Designing an antibody Fv against TusB

How can antibody loops grip a surface that mixes greasy side chains, acidic glutamates and exposed backbone? Nonpolar groups need cover from water, while polar groups need new partners for the water they give up. This is the problem posed by our site on sulfurtransferase complex subunit TusB from Methylococcales. All structures here are modeled, and every statement about binding is a prediction drawn from them, with nothing measured.

Target sequence: MGVLHLVSRSPGESLALAQCLERAGASDAVLLLEGGVYAAIKDSVLAPKLAGSMQCVTIHALAPDLRARGIAAEEVIAGVVLIEYEGFVELSILHNPIISWS

Starting Fv: VH: QVQLQESGPGLVKPSETLSLTCAVSGYSISSSPGWGWIRQPPGKGLEWIGSIYYNEITFYNPSLKSRVTISVDTSKNQFSLKLSSVTAADTAVYYCAGLKKELRLFDNWGQGTLVTVSS VL: QSVLTQPPSVSAAPGQKVTISCSGSSSNLEYRQVSWYQQLPGTAPKKLIYDNSKRPSGIPDRFSGSKSGTSATLGITGLQTGDEADYYCGTFLNLGDKVFGGGTKLEIK

The two are predicted to dock like this:
Amino acid sequence: MGVLHLVSRSPGESLALAQCLERAGASDAVLLLEGGVYAAIKDSVLAPKLAGSMQCVTIHALAPDLRARGIAAEEVIAGVVLIEYEGFVELSILHNPIISWS
Amino acid sequence: QVQLQESGPGLVKPSETLSLTCAVSGYSISSSPGWGWIRQPPGKGLEWIGSIYYNEITFYNPSLKSRVTISVDTSKNQFSLKLSSVTAADTAVYYCAGLKKELRLFDNWGQGTLVTVSS
Amino acid sequence: QSVLTQPPSVSAAPGQKVTISCSGSSSNLEYRQVSWYQQLPGTAPKKLIYDNSKRPSGIPDRFSGSKSGTSATLGITGLQTGDEADYYCGTFLNLGDKVFGGGTKLEIK
Repeated sequence: MGVLHLVSRSPGESLALAQCLERAGASDAVLLLEGGVYAAIKDSVLAPKLAGSMQCVTIHALAPDLRARGIAAEEVIAGVVLIEYEGFVELSILHNPIISWS
Repeated sequence: QVQLQESGPGLVKPSETLSLTCAVSGYSISSSPGWGWIRQPPGKGLEWIGSIYYNEITFYNPSLKSRVTISVDTSKNQFSLKLSSVTAADTAVYYCAGLKKELRLFDNWGQGTLVTVSS
Repeated sequence: QSVLTQPPSVSAAPGQKVTISCSGSSSNLEYRQVSWYQQLPGTAPKKLIYDNSKRPSGIPDRFSGSKSGTSATLGITGLQTGDEADYYCGTFLNLGDKVFGGGTKLEIK
């Protein structure tokens, strides 16, 4: 199983997601959570890079964090998988190790 | 060419344990992220029973959780279902299926096996 | 109880188009990926659509899926008699909450 990458900061706050996407390999998963969910919006500065990365890695966003920020599911980049907290647990089961980027 | 085949008794008496095995061929069971069981009462819809992941962690439908055990036997390339204390309401076609993370739901289903609960 | 609601049946003539709805809630559908399964008589279900709108290899493009808000839709165009089947929506939910809709019987008349 591949690595689970956690990204909690928006592209406006940090280079975390950009650095994560440069390092993530085939079979890895990325979970955007907290402020990181802003990277998943269609207008995001990293939207093209996320779209390109989906060829190799699965990109996820935590639905509770989207809801807390008033982001509708329809505003999210196509191909980003929206998950609840229980989906986060499932990703943690399917991947090893888990790496946080900040 | 992954193939899944359910096996086990087709008739089970009330209050006893329903026990089924899913044999996996063409693929190592330990190479899949997980496996699951789904059932369908005659003429009715699909009901998820539970899933087991490669690290043997299990998750069960809350309505069945107290009666369900799912396990894996890597040496036989099989996984199994036990459902205890059965009643006529447990009469159904039972399917095993593989979980693929890329598709995020059950992929590759067995043919199904009918289990009837009757005296 | 998490429930995905589908009409019990739909019907249409060969060559026509139908849609099959799948209605849920913010907790079981709105922020979830929807899959669709076809179950031909006497057979196991087959995945028809995943991730709301994607087709597995071998599924013709006359099958389509969409999702908006708390509703998902399977569209079938160019209906053939071989499409007569039961159709189920399902969501990728949390680990203890994998849910199928009640199923829709498609009749070709």

Binder residues are marked HC (heavy chain) or LC (light chain), and unmarked residues belong to the target. Numbering is sequential along each chain. Each mutant is made from the parent, the best design so far, and compared with it.

What does HC R104->Y do? It is predicted to strengthen binding. In CDR-H3, the arginine rests against target V81. Tyrosine keeps that contact and also lies against H60 and hydrogen-bonds to it, so a ring with a polar tip seems to suit these strand residues. LC F92 also reaches V81, and LC D51 gains a hydrogen bond to the G79 backbone. This mutant becomes the parent.

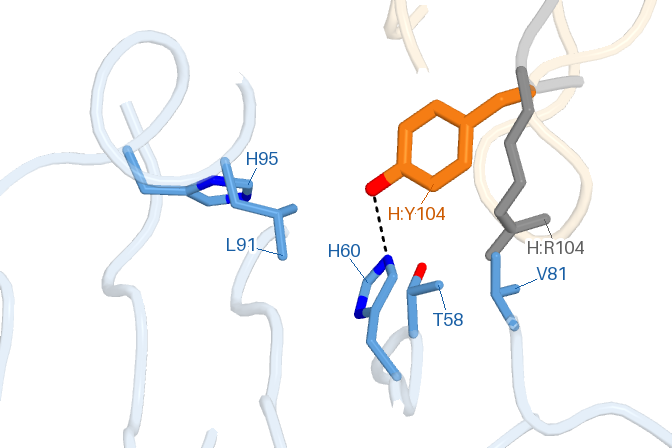
HC R104->Y near target T58, H60 and V81, with the old side chain gray, the new one orange and target residues blue. Only one of the repeated predictions is pictured each time, with dashes for its possible hydrogen bonds; a bond that most other predictions lack is treated as absent in the text.

How does HC Y54->F + LC N94->A fare? It ranks far lower, and the parent stays. In the parent, HC Y54 in CDR-H2 touches target M1 and hydrogen-bonds to the L94 backbone, while LC N94 in CDR-L3 sits against E90. Both mutations remove polar groups, but the mutant has no reliable modeled placement, so we cannot tell which matters.

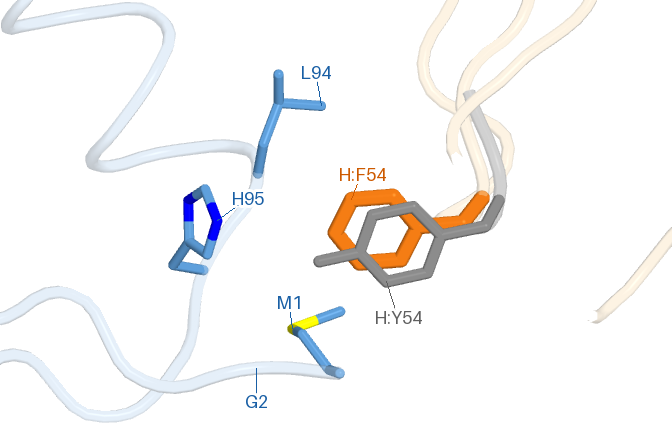
HC Y54->F laid onto the parent's pose, near target M1, L94 and H95.

What about LC N94->M alone? It is a much poorer predicted binder and is dropped. Methionine replaces a small amide beside target E90 with a longer, nonpolar chain. No trustworthy pose emerges, leaving the drop unexplained.

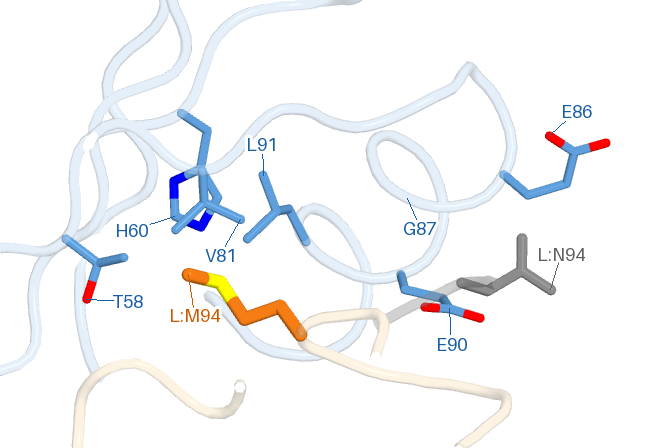
LC N94->M laid onto the parent's pose, near target E86, G87 and E90.

What follows from LC Q33->V? It is expected to reduce affinity sharply, so glutamine stays. This CDR-L1 residue hydrogen-bonds to the target V80 backbone and leans on V81, whereas valine only grazes V81. The LC D51 bond to G79 and the LC N94 contact with E90 also vanish. Valine probably lacks the reach and polarity needed here.

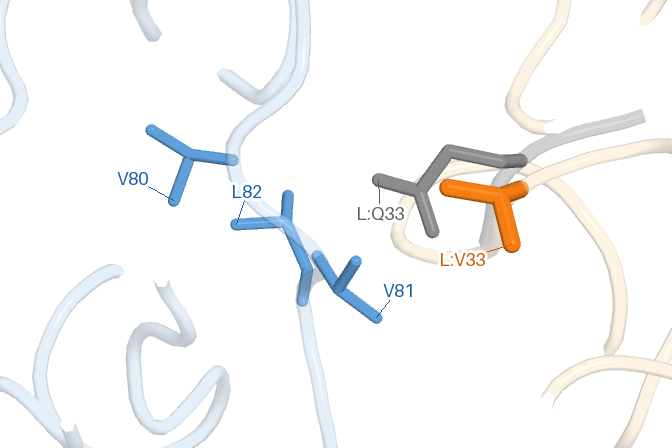
LC Q33->V beside target V80, V81 and L82.

Where does HC N55->F + HC F59->Y rank? Far below the parent, which is retained. In the parent's CDR-H2, HC N55 hydrogen-bonds to the target I93 backbone and HC F59 lies against E90. A phenylalanine side chain cannot make that bond, a possible cost, but without a dependable pose neither mutation can be singled out.

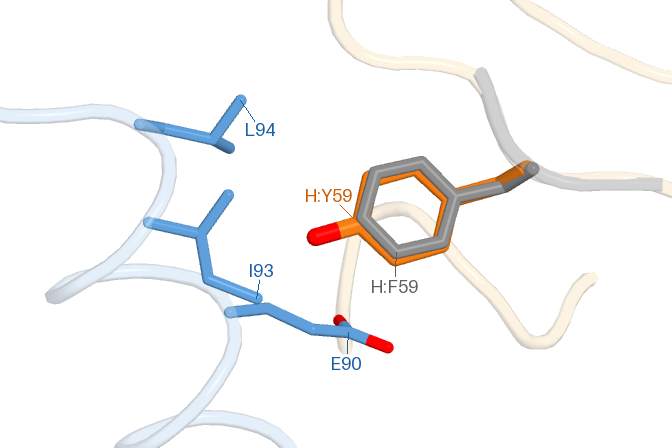
HC F59->Y laid onto the parent's pose, near target E90, I93 and L94.

What happens with LC K54->R + LC G96->S? The pair outperforms the parent in silico, and both are carried forward. Lysine and arginine alike only brush target A78 and G79 from CDR-L2. In CDR-L3, serine keeps glycine's backbone hydrogen bond to E90 and adds one from its hydroxyl, a natural partner for a carboxylate. That is a plausible source of the gain, though serine is not tested alone.

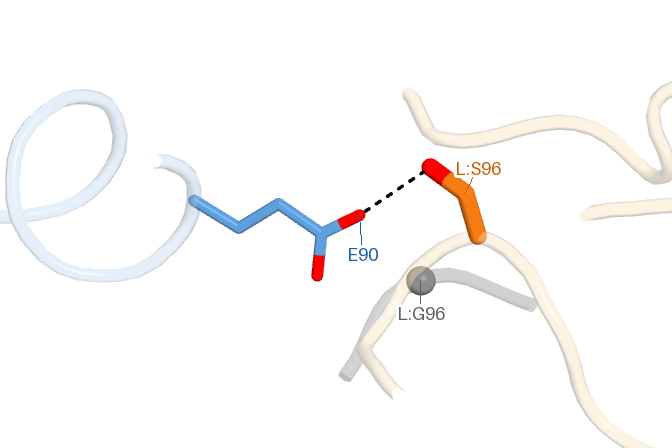
LC G96->S beside target E90.

How does HC Y53->M + LC N94->K compare? It ranks about level, so the parent stands. HC M53 covers target L94 as tyrosine did, and LC K94 adds E86 to the existing E90 contact, though no salt bridge appears. LC Q33 gains a bond to the L82 backbone while HC I57 loses L94. These shifts may offset each other.

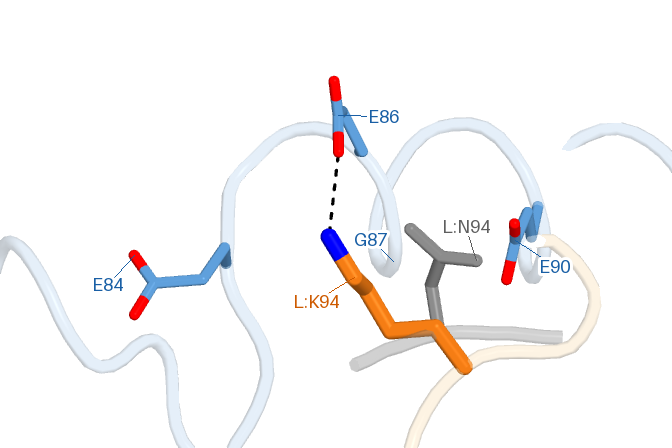
LC N94->K near target E84, E86 and E90.

What is the effect of LC D51->E + LC N94->T? It is predicted to weaken binding greatly, and neither mutation is kept. The longer LC E51 touches target G79 but loses aspartate's bond to its backbone. Yet LC T94 adds contact with E86 and a hydrogen bond to E90, and HC K101 gains a bond to the Q55 backbone. The contacts do not account for so large a fall.

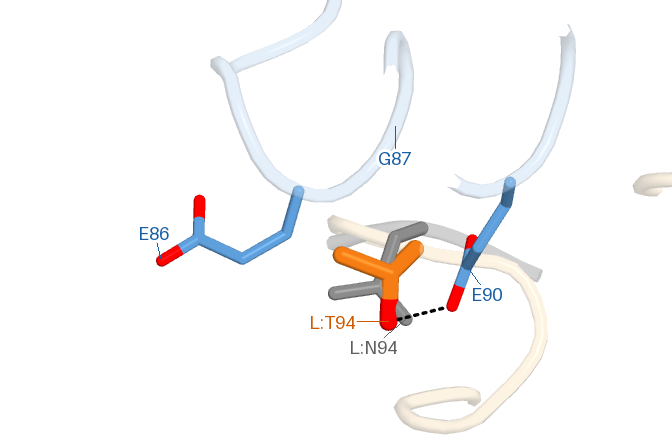
LC N94->T near target E86, G87 and E90.

What comes of HC Y54->N + HC K100->R + HC E102->G + LC N94->M? This mutant is a better predicted binder and becomes the parent. HC N54 trades ring packing on target M1 for a hydrogen bond to its backbone. In CDR-H3, HC position 100 stays out of steady contact, and HC G102 skims T58 where glutamate had no lasting partner. LC M94 reaches E86 as well as E90, while LC D51 loses its G79 bond. No one mutation can claim the gain, but the methionine that fared badly alone is tolerated in this background.

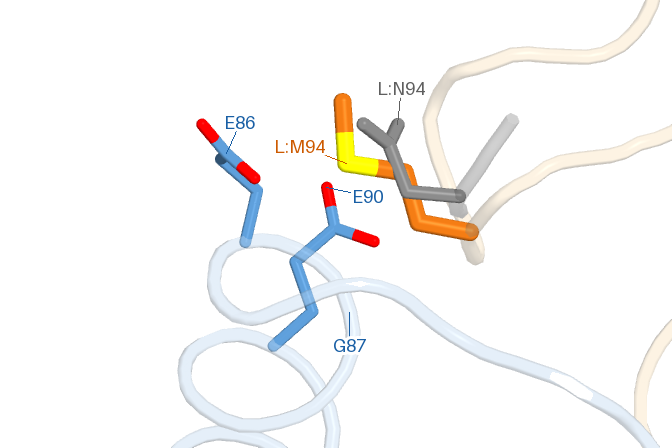
LC N94->M near target E86, G87 and E90.

How does LC R54->Y + LC S96->T perform? It underperforms badly in silico and is discarded. LC Y54 touches target A78, as arginine does in this parent. LC T96 keeps both kinds of hydrogen bond to E90 and presses against it, but neighboring LC L95 loses target L94. The extra methyl may disturb the loop, or the lost positive charge may matter.

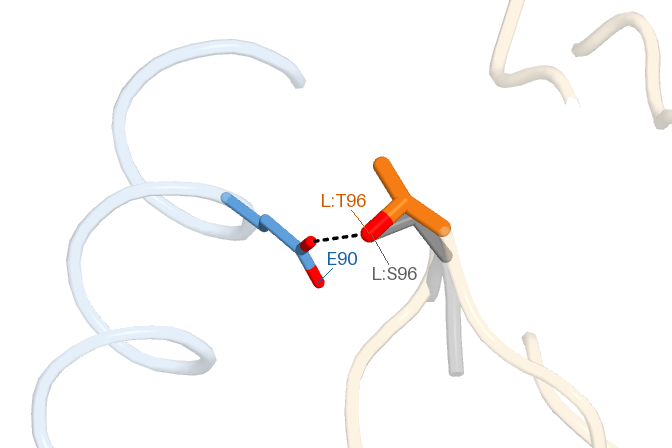
LC S96->T beside target E90.

What does the reversion LC M94->N show? Predicted binding is essentially unchanged, and the parent keeps methionine. Asparagine touches target E90 but not E86, and LC L95 slips off L94. Methionine therefore seems to contribute little to the previous gain, and losing that leucine contact need not be costly by itself.

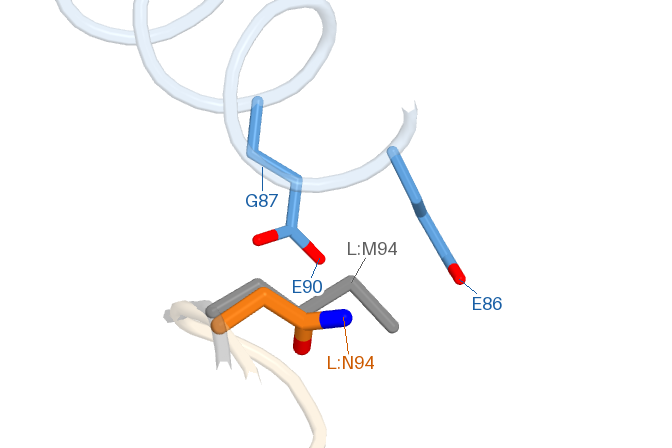
LC M94->N near target E86, G87 and E90.

What about HC N54->D + HC L103->T + HC Y104->K + LC L95->I? Expected affinity falls steeply, so the parent stays. HC D54 keeps the bond to the target M1 backbone, but HC T103 gives up leucine's packing on M1 and L94. HC K104 merely grazes T58 and H60, losing tyrosine's hydrogen bond and its hold on V81. LC I95 keeps only its backbone bond to E90, and LC Y31 loses A72. Stripping away so much nonpolar contact probably explains the result.

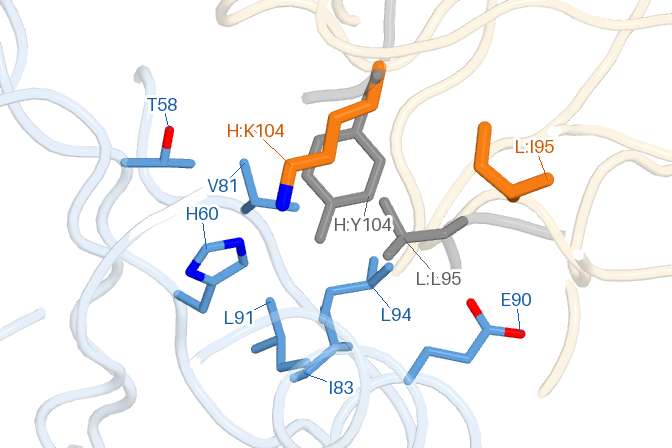
HC Y104->K + LC L95->I near target H60, V81, E90 and L94.

How does HC N55->P + HC I57->W + HC G102->E + HC L103->W rank? It ranks much lower and is set aside. In the parent, HC N55 touches target M1 and bonds to the L94 backbone, HC I57 covers I93 and L94, HC L103 covers M1 and L94, and HC G102 skims T58. Proline cannot donate a hydrogen bond and the tryptophans may crowd this patch, but the mutant's placement is too uncertain to tell.

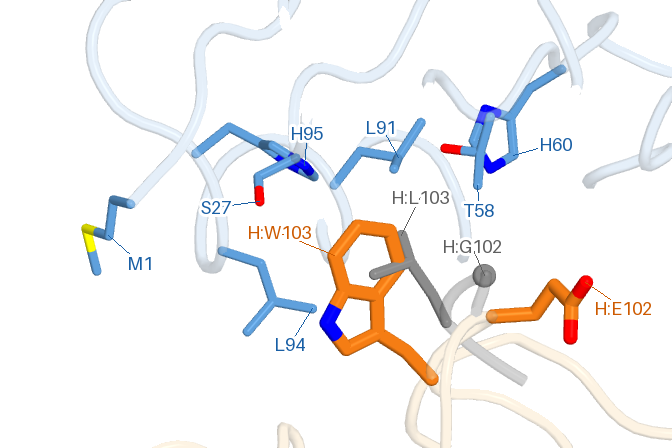
HC L103->W + HC G102->E laid onto the parent's pose, near target M1, T58 and L94.

What does HC N54->H + LC L95->I do? It is predicted to weaken binding, and the parent is unchanged. HC H54 rests on target M1 without asparagine's backbone bond. LC I95 reproduces leucine's contacts with E90 and L94. The lost bond is the visible difference, though isoleucine's different shape could also contribute.

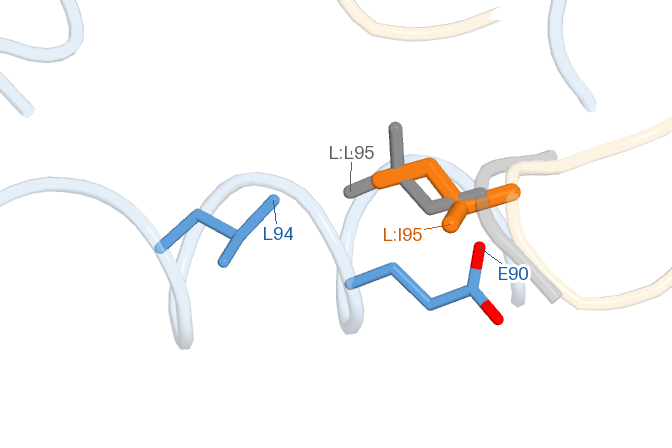
LC L95->I beside target E90 and L94.

And HC N55->S + LC D51->S + LC L93->S + LC L95->I? This is a far poorer predicted binder and is not kept. HC S55 loses asparagine's contacts with target M1 and the L94 backbone. LC S51 gives up a faint touch on G79, LC position 93 has no steady contact either way, and LC I95 retains leucine's partners. The whole pose shifts: LC Y31 loses L66 and A72, and framework LC G69 loses its backbone bond to E74. Shortening HC N55 may remove an anchor, but its effect is not isolated.

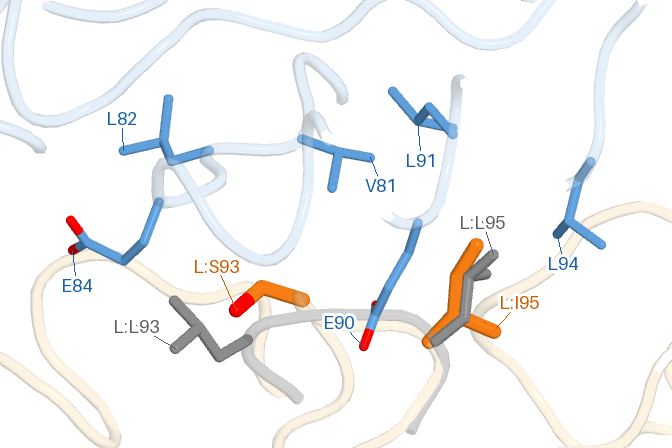
LC L95->I + LC L93->S near target V81, E90 and L94.

The best design overall carries HC Y54->N + HC K100->R + HC E102->G + HC R104->Y + LC K54->R + LC N94->M + LC G96->S. It ranks far above the start, with a confidently modeled interface.

Its sequence: VH: QVQLQESGPGLVKPSETLSLTCAVSGYSISSSPGWGWIRQPPGKGLEWIGSIYNNEITFYNPSLKSRVTISVDTSKNQFSLKLSSVTAADTAVYYCAGLRKGLYLFDNWGQGTLVTVSS VL: QSVLTQPPSVSAAPGQKVTISCSGSSSNLEYRQVSWYQQLPGTAPKKLIYDNSRRPSGIPDRFSGSKSGTSATLGITGLQTGDEADYYCGTFLMLSDKVFGGGTKLEIK

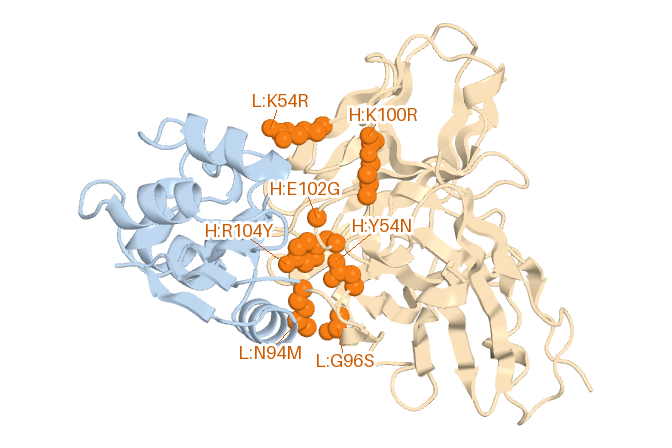
The final complex, with the target pale blue, the binder pale orange and side chains that differ from the start as orange spheres.

What does TusB want from a binder? The predictions most clearly favor tyrosine at HC 104, against target H60 and V81, and the long, polar glutamine at LC 33. They also favor small hydrogen-bonding side chains: asparagines at HC 54 and HC 55 for the M1 and L94 backbones, and serine at LC 96 for E90, although these assignments rest on combined mutations.

The favored design surrounds target L94 with hydrophobic side chains at HC 53, HC 57, HC 59, HC 103 and LC 95. LC Y31, never mutated, spans the patch from A63 to A73 and reaches L82. LC 94 accepts several side chains, but its effect depends on the background. The predictions argue against shortening LC Q33, replacing HC N55, and stripping or greatly enlarging the nonpolar side chains around target L94.